Designing a helical minibinder for a wheat TF-B3 domain-containing protein

The site on this TF-B3 domain-containing protein from Triticum aestivum poses a problem of mixed chemistry. Its strands display aromatic and aliphatic side chains among charged residues and exposed backbone groups, so a binder must cover a greasy surface without stranding the polar atoms around it. A structure prediction model produced every structure and binding outcome described here, and none has been measured.

Target sequence: MASLEGFEFFEIVIKKSCSRQRLPDKFAKMLAGREPQKVKLREAGSRSRRLWDVSMVFDGEGHMYLGPGWEHFARAHDLKLGHFLVFRYDCDAMFTVKMFDNTMCCMYY

Starting binder: DQVEILMRKLGMSKKEAEEEVKYQKENAKELAKYMKSVKDKKSLKKYIKKLDRLAKEYAKSPGSQIYAAIQMYIYLSALKKLQ

The starting binder has 83 residues in four helices. Helix 4 lies against the target strand that runs through F7, E8, F9 and F10. Helix 3 covers target F84, V86 and the loop from N102 to M104, while helix 2 reaches target I12, I14 and L81. Each candidate carries edits to the running best, initially this design, and is compared with it. Edited positions always belong to the binder.

The first candidate changes Y to M at position 47 and M to Q at position 72, and it underperforms in silico by a wide margin. Y47 rests against target N102, T103 and M104, whereas M47 lies on target G82 and F84. M72 covers target F10 and F84, but the polar Q72 only grazes F10. The binder shifts and loses its hydrogen bonds to the backbone of target L81 and N102. Removing a hydrophobic contact from the aromatic patch is a plausible cost, though the two edits cannot be separated.

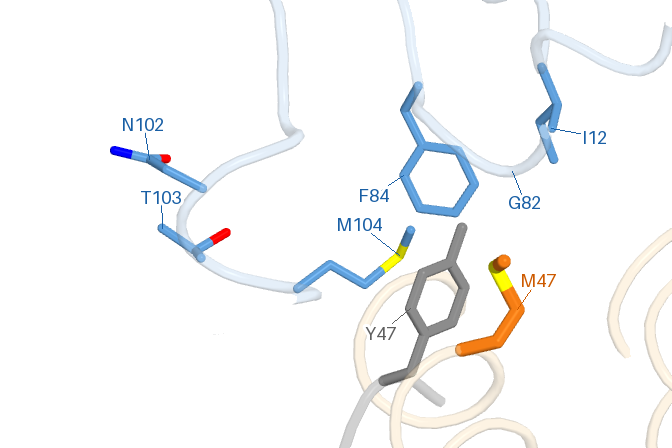
Y to M at position 47 near target G82, F84 and M104, with the old side chain gray, the new one orange and target residues blue, as in all close-ups. Here and below, any dashes link polar atoms that lie close in one sampled model; the description keeps to bonds found in a majority of the models.

With Y to R at position 47 and G to K at position 63, the next candidate heavily underperforms in silico. R47 keeps the tyrosine's contact with target N102 and T103 and adds a hydrogen bond to the N102 backbone, but it leaves M104. K63 merely brushes target G6. Binder L51 also loses target M104, while binder Y34 trades its hydrogen bond to target L81 for one to N102. This rearrangement may be costly, but it does not identify which edit is responsible.

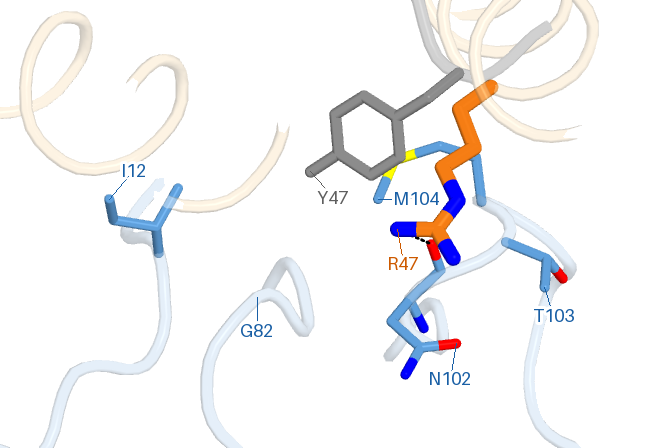
Y to R at position 47, with target N102, T103 and M104.

Changing Y to L at position 23 and Q to L at position 71 gives a candidate that underperforms severely in silico, with no reliable placement on the target. In the running best, Y23 lies against target R22, and Q71 touches target F9 and F10 while hydrogen bonding to the F10 backbone. Leucine cannot make that bond and branches closer to the helix, although without a trustworthy pose neither difference can be shown to matter.

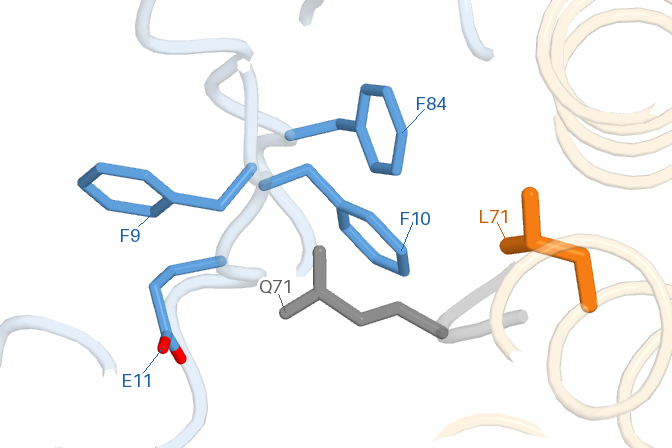
Q to L at position 71, overlaid on the earlier pose beside target F9 and F10.

A candidate with N to T at position 27 and A to Y at position 68 underperforms in silico. T27 preserves the contact with target I14. Where A68 only skims the target strand, Y68 presses on F9 and F10, but binder Y58 loses its hydrogen bond to target E8 and binder Q65 no longer rests against that residue. The added ring seems to gain contact at its neighbours' expense.

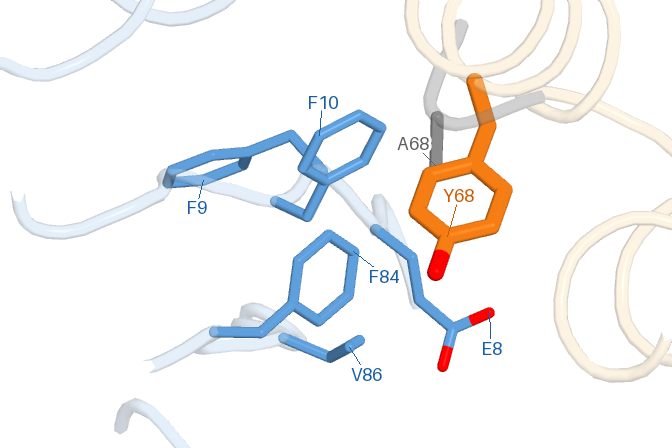
A to Y at position 68, with target E8, F9 and F10.

The combination of N to M at position 27, Y to F at position 34 and Y to F at position 47 underperforms greatly in silico, and the model cannot dock it with confidence. Originally N27 touches target I14, Y34 hydrogen bonds to the backbone of target L81, and Y47 covers the target's N102 loop. Every edit removes a polar group, which may suit this backbone-rich region poorly.

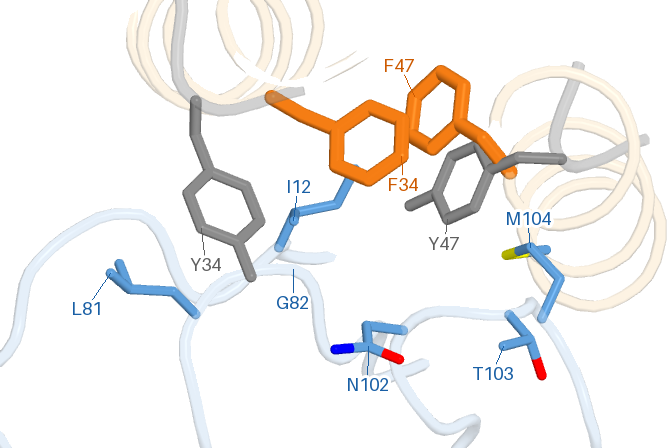
Y to F at positions 34 and 47, overlaid on the earlier pose near target L81, G82 and N102.

When Y to R at position 47 is paired with A to S at position 69, the candidate outperforms the starting design in silico and becomes the running best. In place of the tyrosine's packing along the loop, R47 hydrogen bonds to the backbone of target G82 and to N102, while staying against M104. Arginine suits such a spot because it combines a long aliphatic stem with a hydrogen-bonding tip. Binder L51 gains target F10, although binder K39 and K50 give up their bonds to the loop. Position 69 makes no stable target contact before or after. Since the same arginine appeared in a much poorer candidate, its value seems to depend on its placement and the accompanying edits.

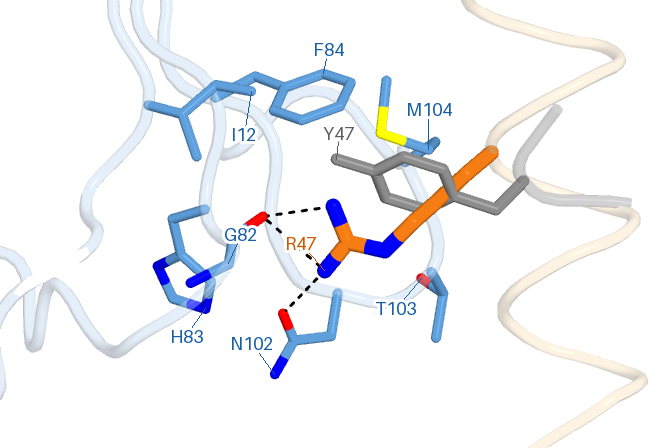
Y to R at position 47, with target G82, N102 and M104.

Built on this design, L to A at position 31 with Q to F at position 71 underperforms sharply in silico and yields no dependable pose. L31 bridges target I12 and F84, which alanine is probably too short to do. Phenylalanine replaces the backbone-bonding Q71 with a rigid ring that may not fit beside target F10.

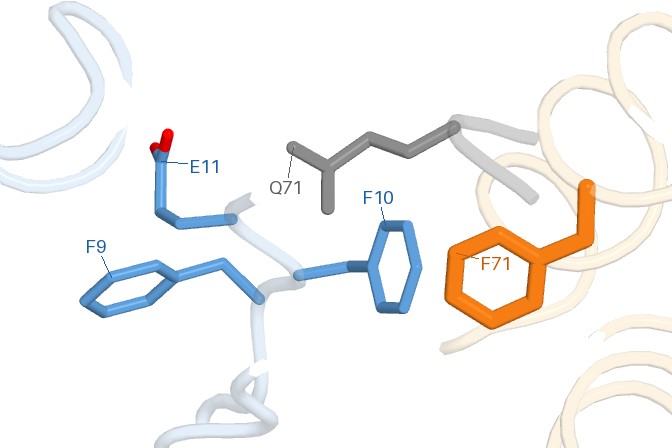
Q to F at position 71, overlaid on the earlier pose near target F9, F10 and E11.

Another candidate changes G to K at position 63, Y to F at position 67 and Q to T at position 71. It outperforms the running best in silico, and all three edits are carried forward. Like the glycine, K63 has no lasting target contact, though lysine generally favors a helix more. F67 retains the tyrosine's contacts with target F7, F9, P24 and K26, suggesting that the hydroxyl is dispensable. T71 rests on target F10 without the glutamine's backbone hydrogen bond. That bond is therefore not essential, and the earlier leucine and phenylalanine may instead have been too bulky and nonpolar. The contacts do not show where the gain arises.

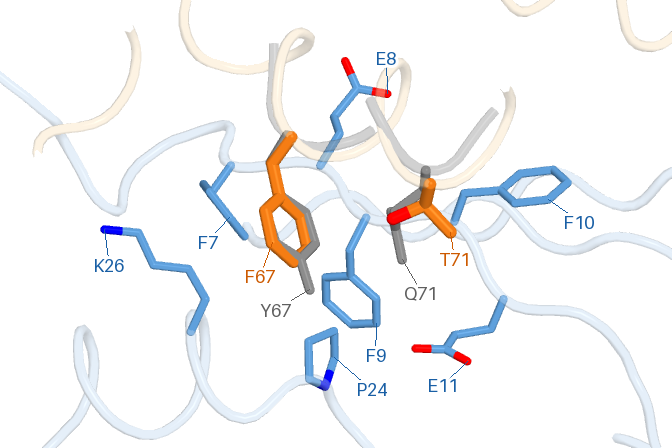
Y to F at position 67 and Q to T at position 71, with target F7, F9, F10 and P24.

N to R at position 27, R to S at position 47 and F to V at position 67 together underperform in silico. R27 turns a glancing contact into a salt bridge with target E11 and a hydrogen bond to the I12 backbone. However, S47 keeps only a bond to the backbone of target N102, losing G82 and M104, and V67 holds target F7 and P24 but not F9 or K26. The reach lost by the shorter side chains apparently outweighs the new polar contacts.

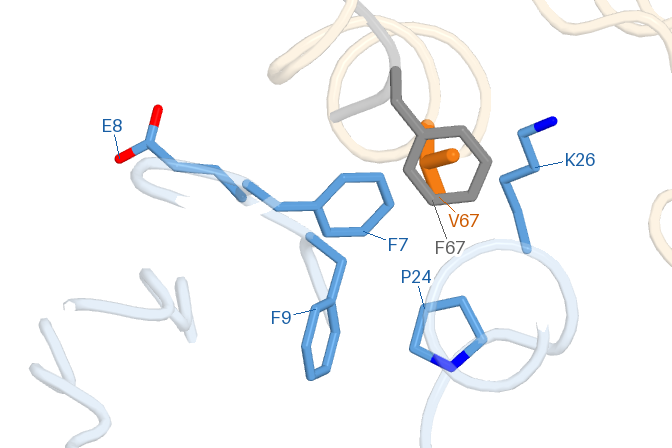
F to V at position 67, with target F7, F9, P24 and K26.

The candidate carrying Y to R at position 58 and Y to H at position 75 outperforms the running best in silico and takes its place. Y58 hydrogen bonds to target E8 and lies on V86. R58 gives up V86 but forms a salt bridge with E8, at the price of approaching the like-charged target K98. H75 preserves the tyrosine's contact with target F10 and I12 using a smaller ring. The charge pairing is an appealing explanation, although neither edit is tested alone.

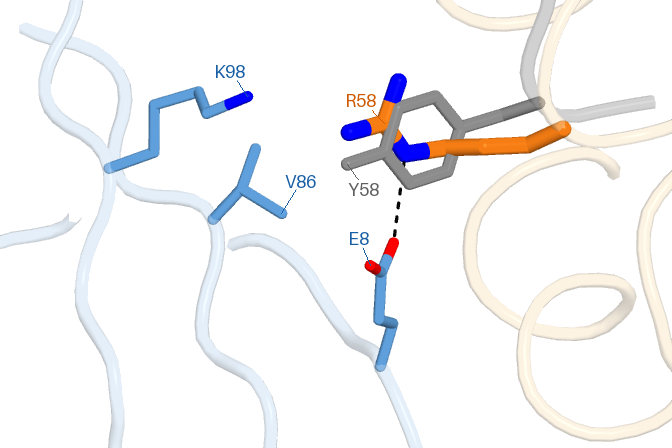
Y to R at position 58, with target E8, V86 and K98.

Next, S to G at position 64 with A to T at position 68 underperforms in silico. S64 hydrogen bonds to the backbone of target G6 and makes a backbone-to-backbone bond with E8, whereas G64 scarcely meets the strand. T68 forms its own bonds to target E8, and its packing moves from F9 to F10, but binder Q65 loses its E8 bond. The new bonds apparently do not make up for those lost.

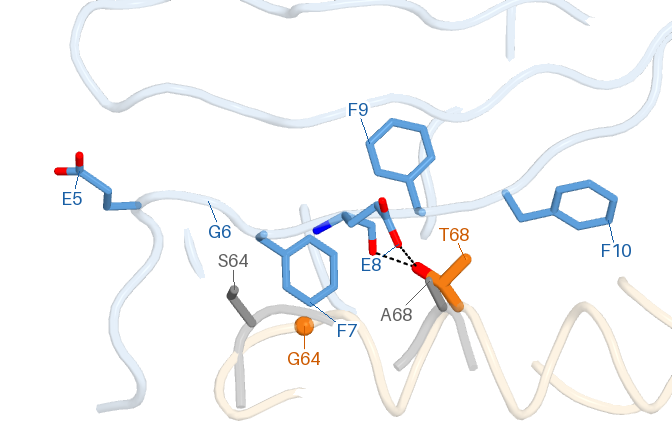
S to G at position 64 and A to T at position 68, with target G6, F7, E8 and F10.

S to E at position 43 and T to I at position 71 produce a candidate that underperforms drastically in silico, with no credible docked arrangement. S43 and T71 only graze target N102 and F10, respectively, so lost contacts explain little. Isoleucine does repeat the pattern of leucine and phenylalanine at position 71, but the added charge at position 43 could also contribute.

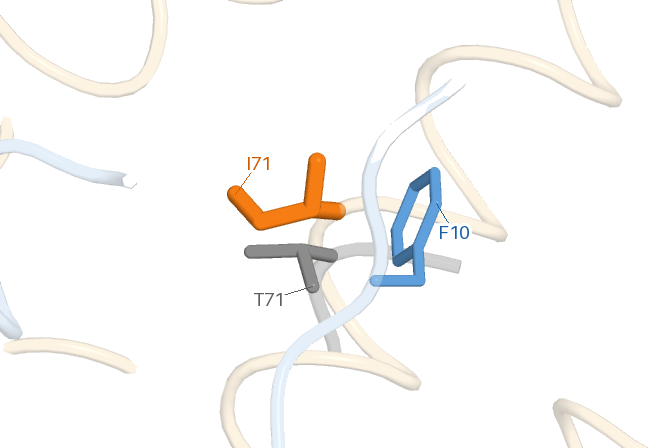
T to I at position 71, overlaid on the earlier pose beside target F10.

With Q to H at position 24 and T to P at position 71, the candidate roughly matches the running best in silico and is not adopted. H24 remains as peripheral as the glutamine. P71 sits more closely on target F10 than threonine does, while binder H75 loses F10 and binder S64 and Q65 lose hydrogen bonds to target G6 and E8. Proline usually disturbs a helix, so its tolerance here suggests that compactness matters more than polarity.

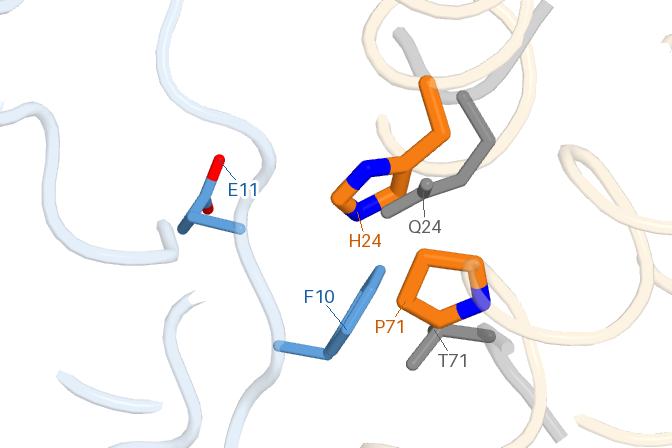
Q to H at position 24 and T to P at position 71, with target F10 and E11.

The pairing of Q to F at position 24 with S to D at position 64 underperforms by a large margin in silico, leaving the binder's position unresolved. Q24 has little contact with target F10 to lose. Aspartate at position 64, however, replaces the serine that bonds to the strand and would bring negative charge near target E5 and E8, a possible source of repulsion.

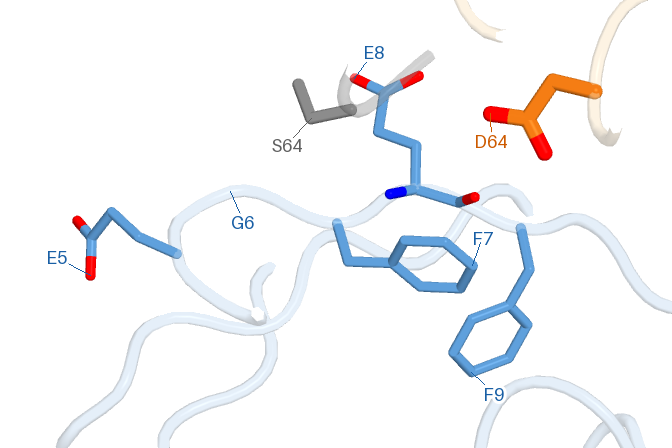
S to D at position 64, overlaid on the earlier pose near target E5, G6 and E8.

A candidate with F to Y at position 67 and A to H at position 68 strongly underperforms in silico. Y67 keeps target F7, F9 and P24 but loses K26. H68 hydrogen bonds to target E8 and extends beyond the alanine's contacts to F10 and V86, yet the backbone bond between binder S64 and target E8 disappears. Tyrosine at position 67 was tolerated earlier, so suspicion falls on position 68, where each larger residue tried coincides with a neighbour losing a bond to E8.

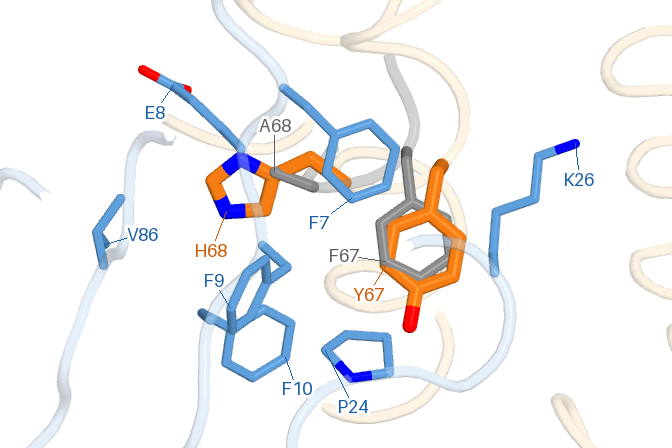
F to Y at position 67 and A to H at position 68, with target F7, E8, F9 and V86.

L to E at position 31 combined with H to W at position 75 underperforms severely in silico, and no convincing complex emerges. L31 now only brushes target G82, but glutamate would put a charge near the hydrophobic I12 and F84. Tryptophan would also need more room than H75 occupies on target F10 and I12.

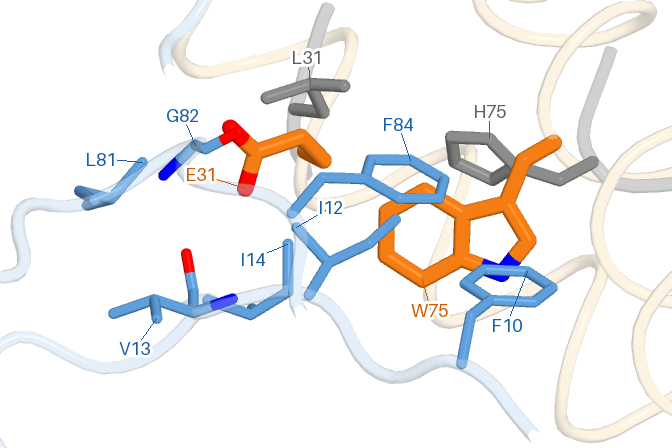
L to E at position 31 and H to W at position 75, overlaid on the earlier pose near target F10, I12 and F84.

Changing L to W at position 54 and H to W at position 75 gives a candidate that underperforms in silico. W54 adds target F84 and M104 to the leucine's contact with F100, and W75 adds target E11 and F84 to the histidine's F10 and I12. Binder E30 loses target I14. Broader coverage brings no predicted benefit, for reasons the contacts leave unclear. Because W75 can dock here, E31 looks the likelier cause of the previous candidate's unresolved pose.

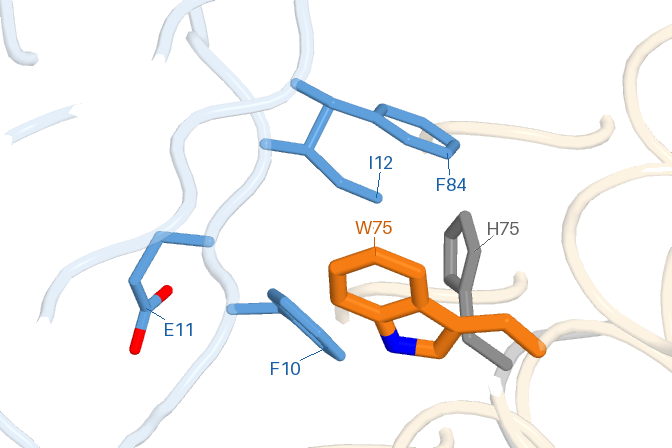
H to W at position 75, with target F10, E11, I12 and F84.

E to D at position 30 with S to E at position 64 underperforms heavily in silico and gives no trustworthy pose. The shorter aspartate may not reach target I14 as E30 does. Glutamate again replaces the hydrogen-bonding S64 with an acid near target E5 and E8, consistent with the aspartate result, though neither edit is isolated.

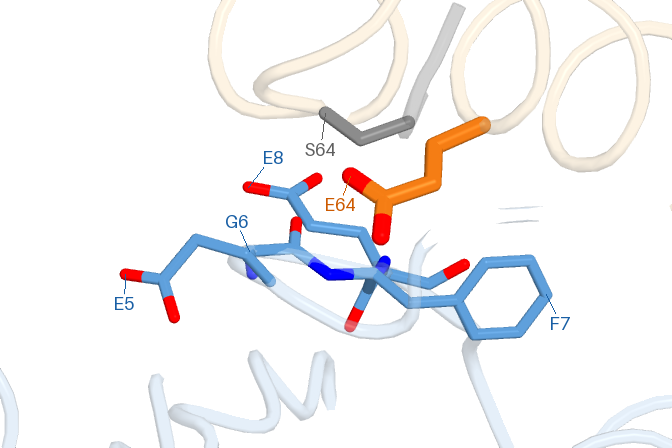
S to E at position 64, overlaid on the earlier pose near target E5, G6 and E8.

The best design overall is the one that introduced R58 and H75, and it also inherits R47, K63, F67, S69 and T71. It far outperforms the starting design in silico, with a confidently predicted interface.

Final binder: DQVEILMRKLGMSKKEAEEEVKYQKENAKELAKYMKSVKDKKSLKKRIKKLDRLAKERAKSPKSQIFASITMYIHLSALKKLQ

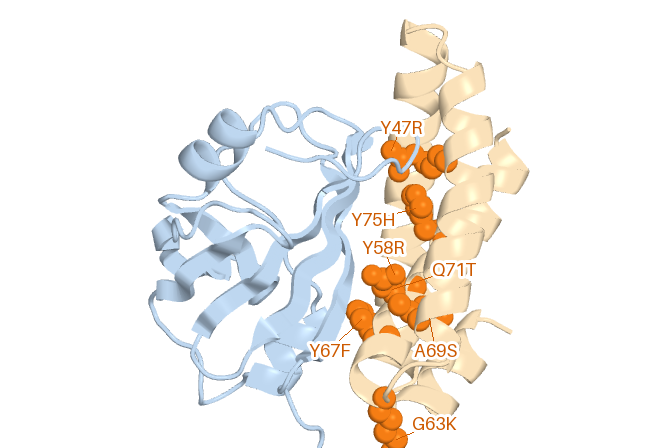
The final complex, with the target pale blue, the binder pale orange and side chains that differ from the start shown as orange spheres.

The predictions favor a binder that fits helix 4 closely against the target strand. That means serine at position 64 for the backbone of target G6 and E8, with glutamine at 65 and arginine at 58 engaging E8. An aromatic ring at position 67 covers target F7, F9 and P24, alongside alanine at 68 and a compact residue such as threonine at 71. Methionine at 72 and a modest ring at 75 cover target F10, while leucines at 51 and 54 meet target F84 and F100. Arginine at 47 is favored when it can link target G82, N102 and M104. Although every edit was tested alongside others, the predictions argue against acids or glycine at 64, anything larger than alanine at 68, bulky hydrophobic residues at 71, alanine or glutamate in place of leucine at 31, and tryptophans at 54 and 75.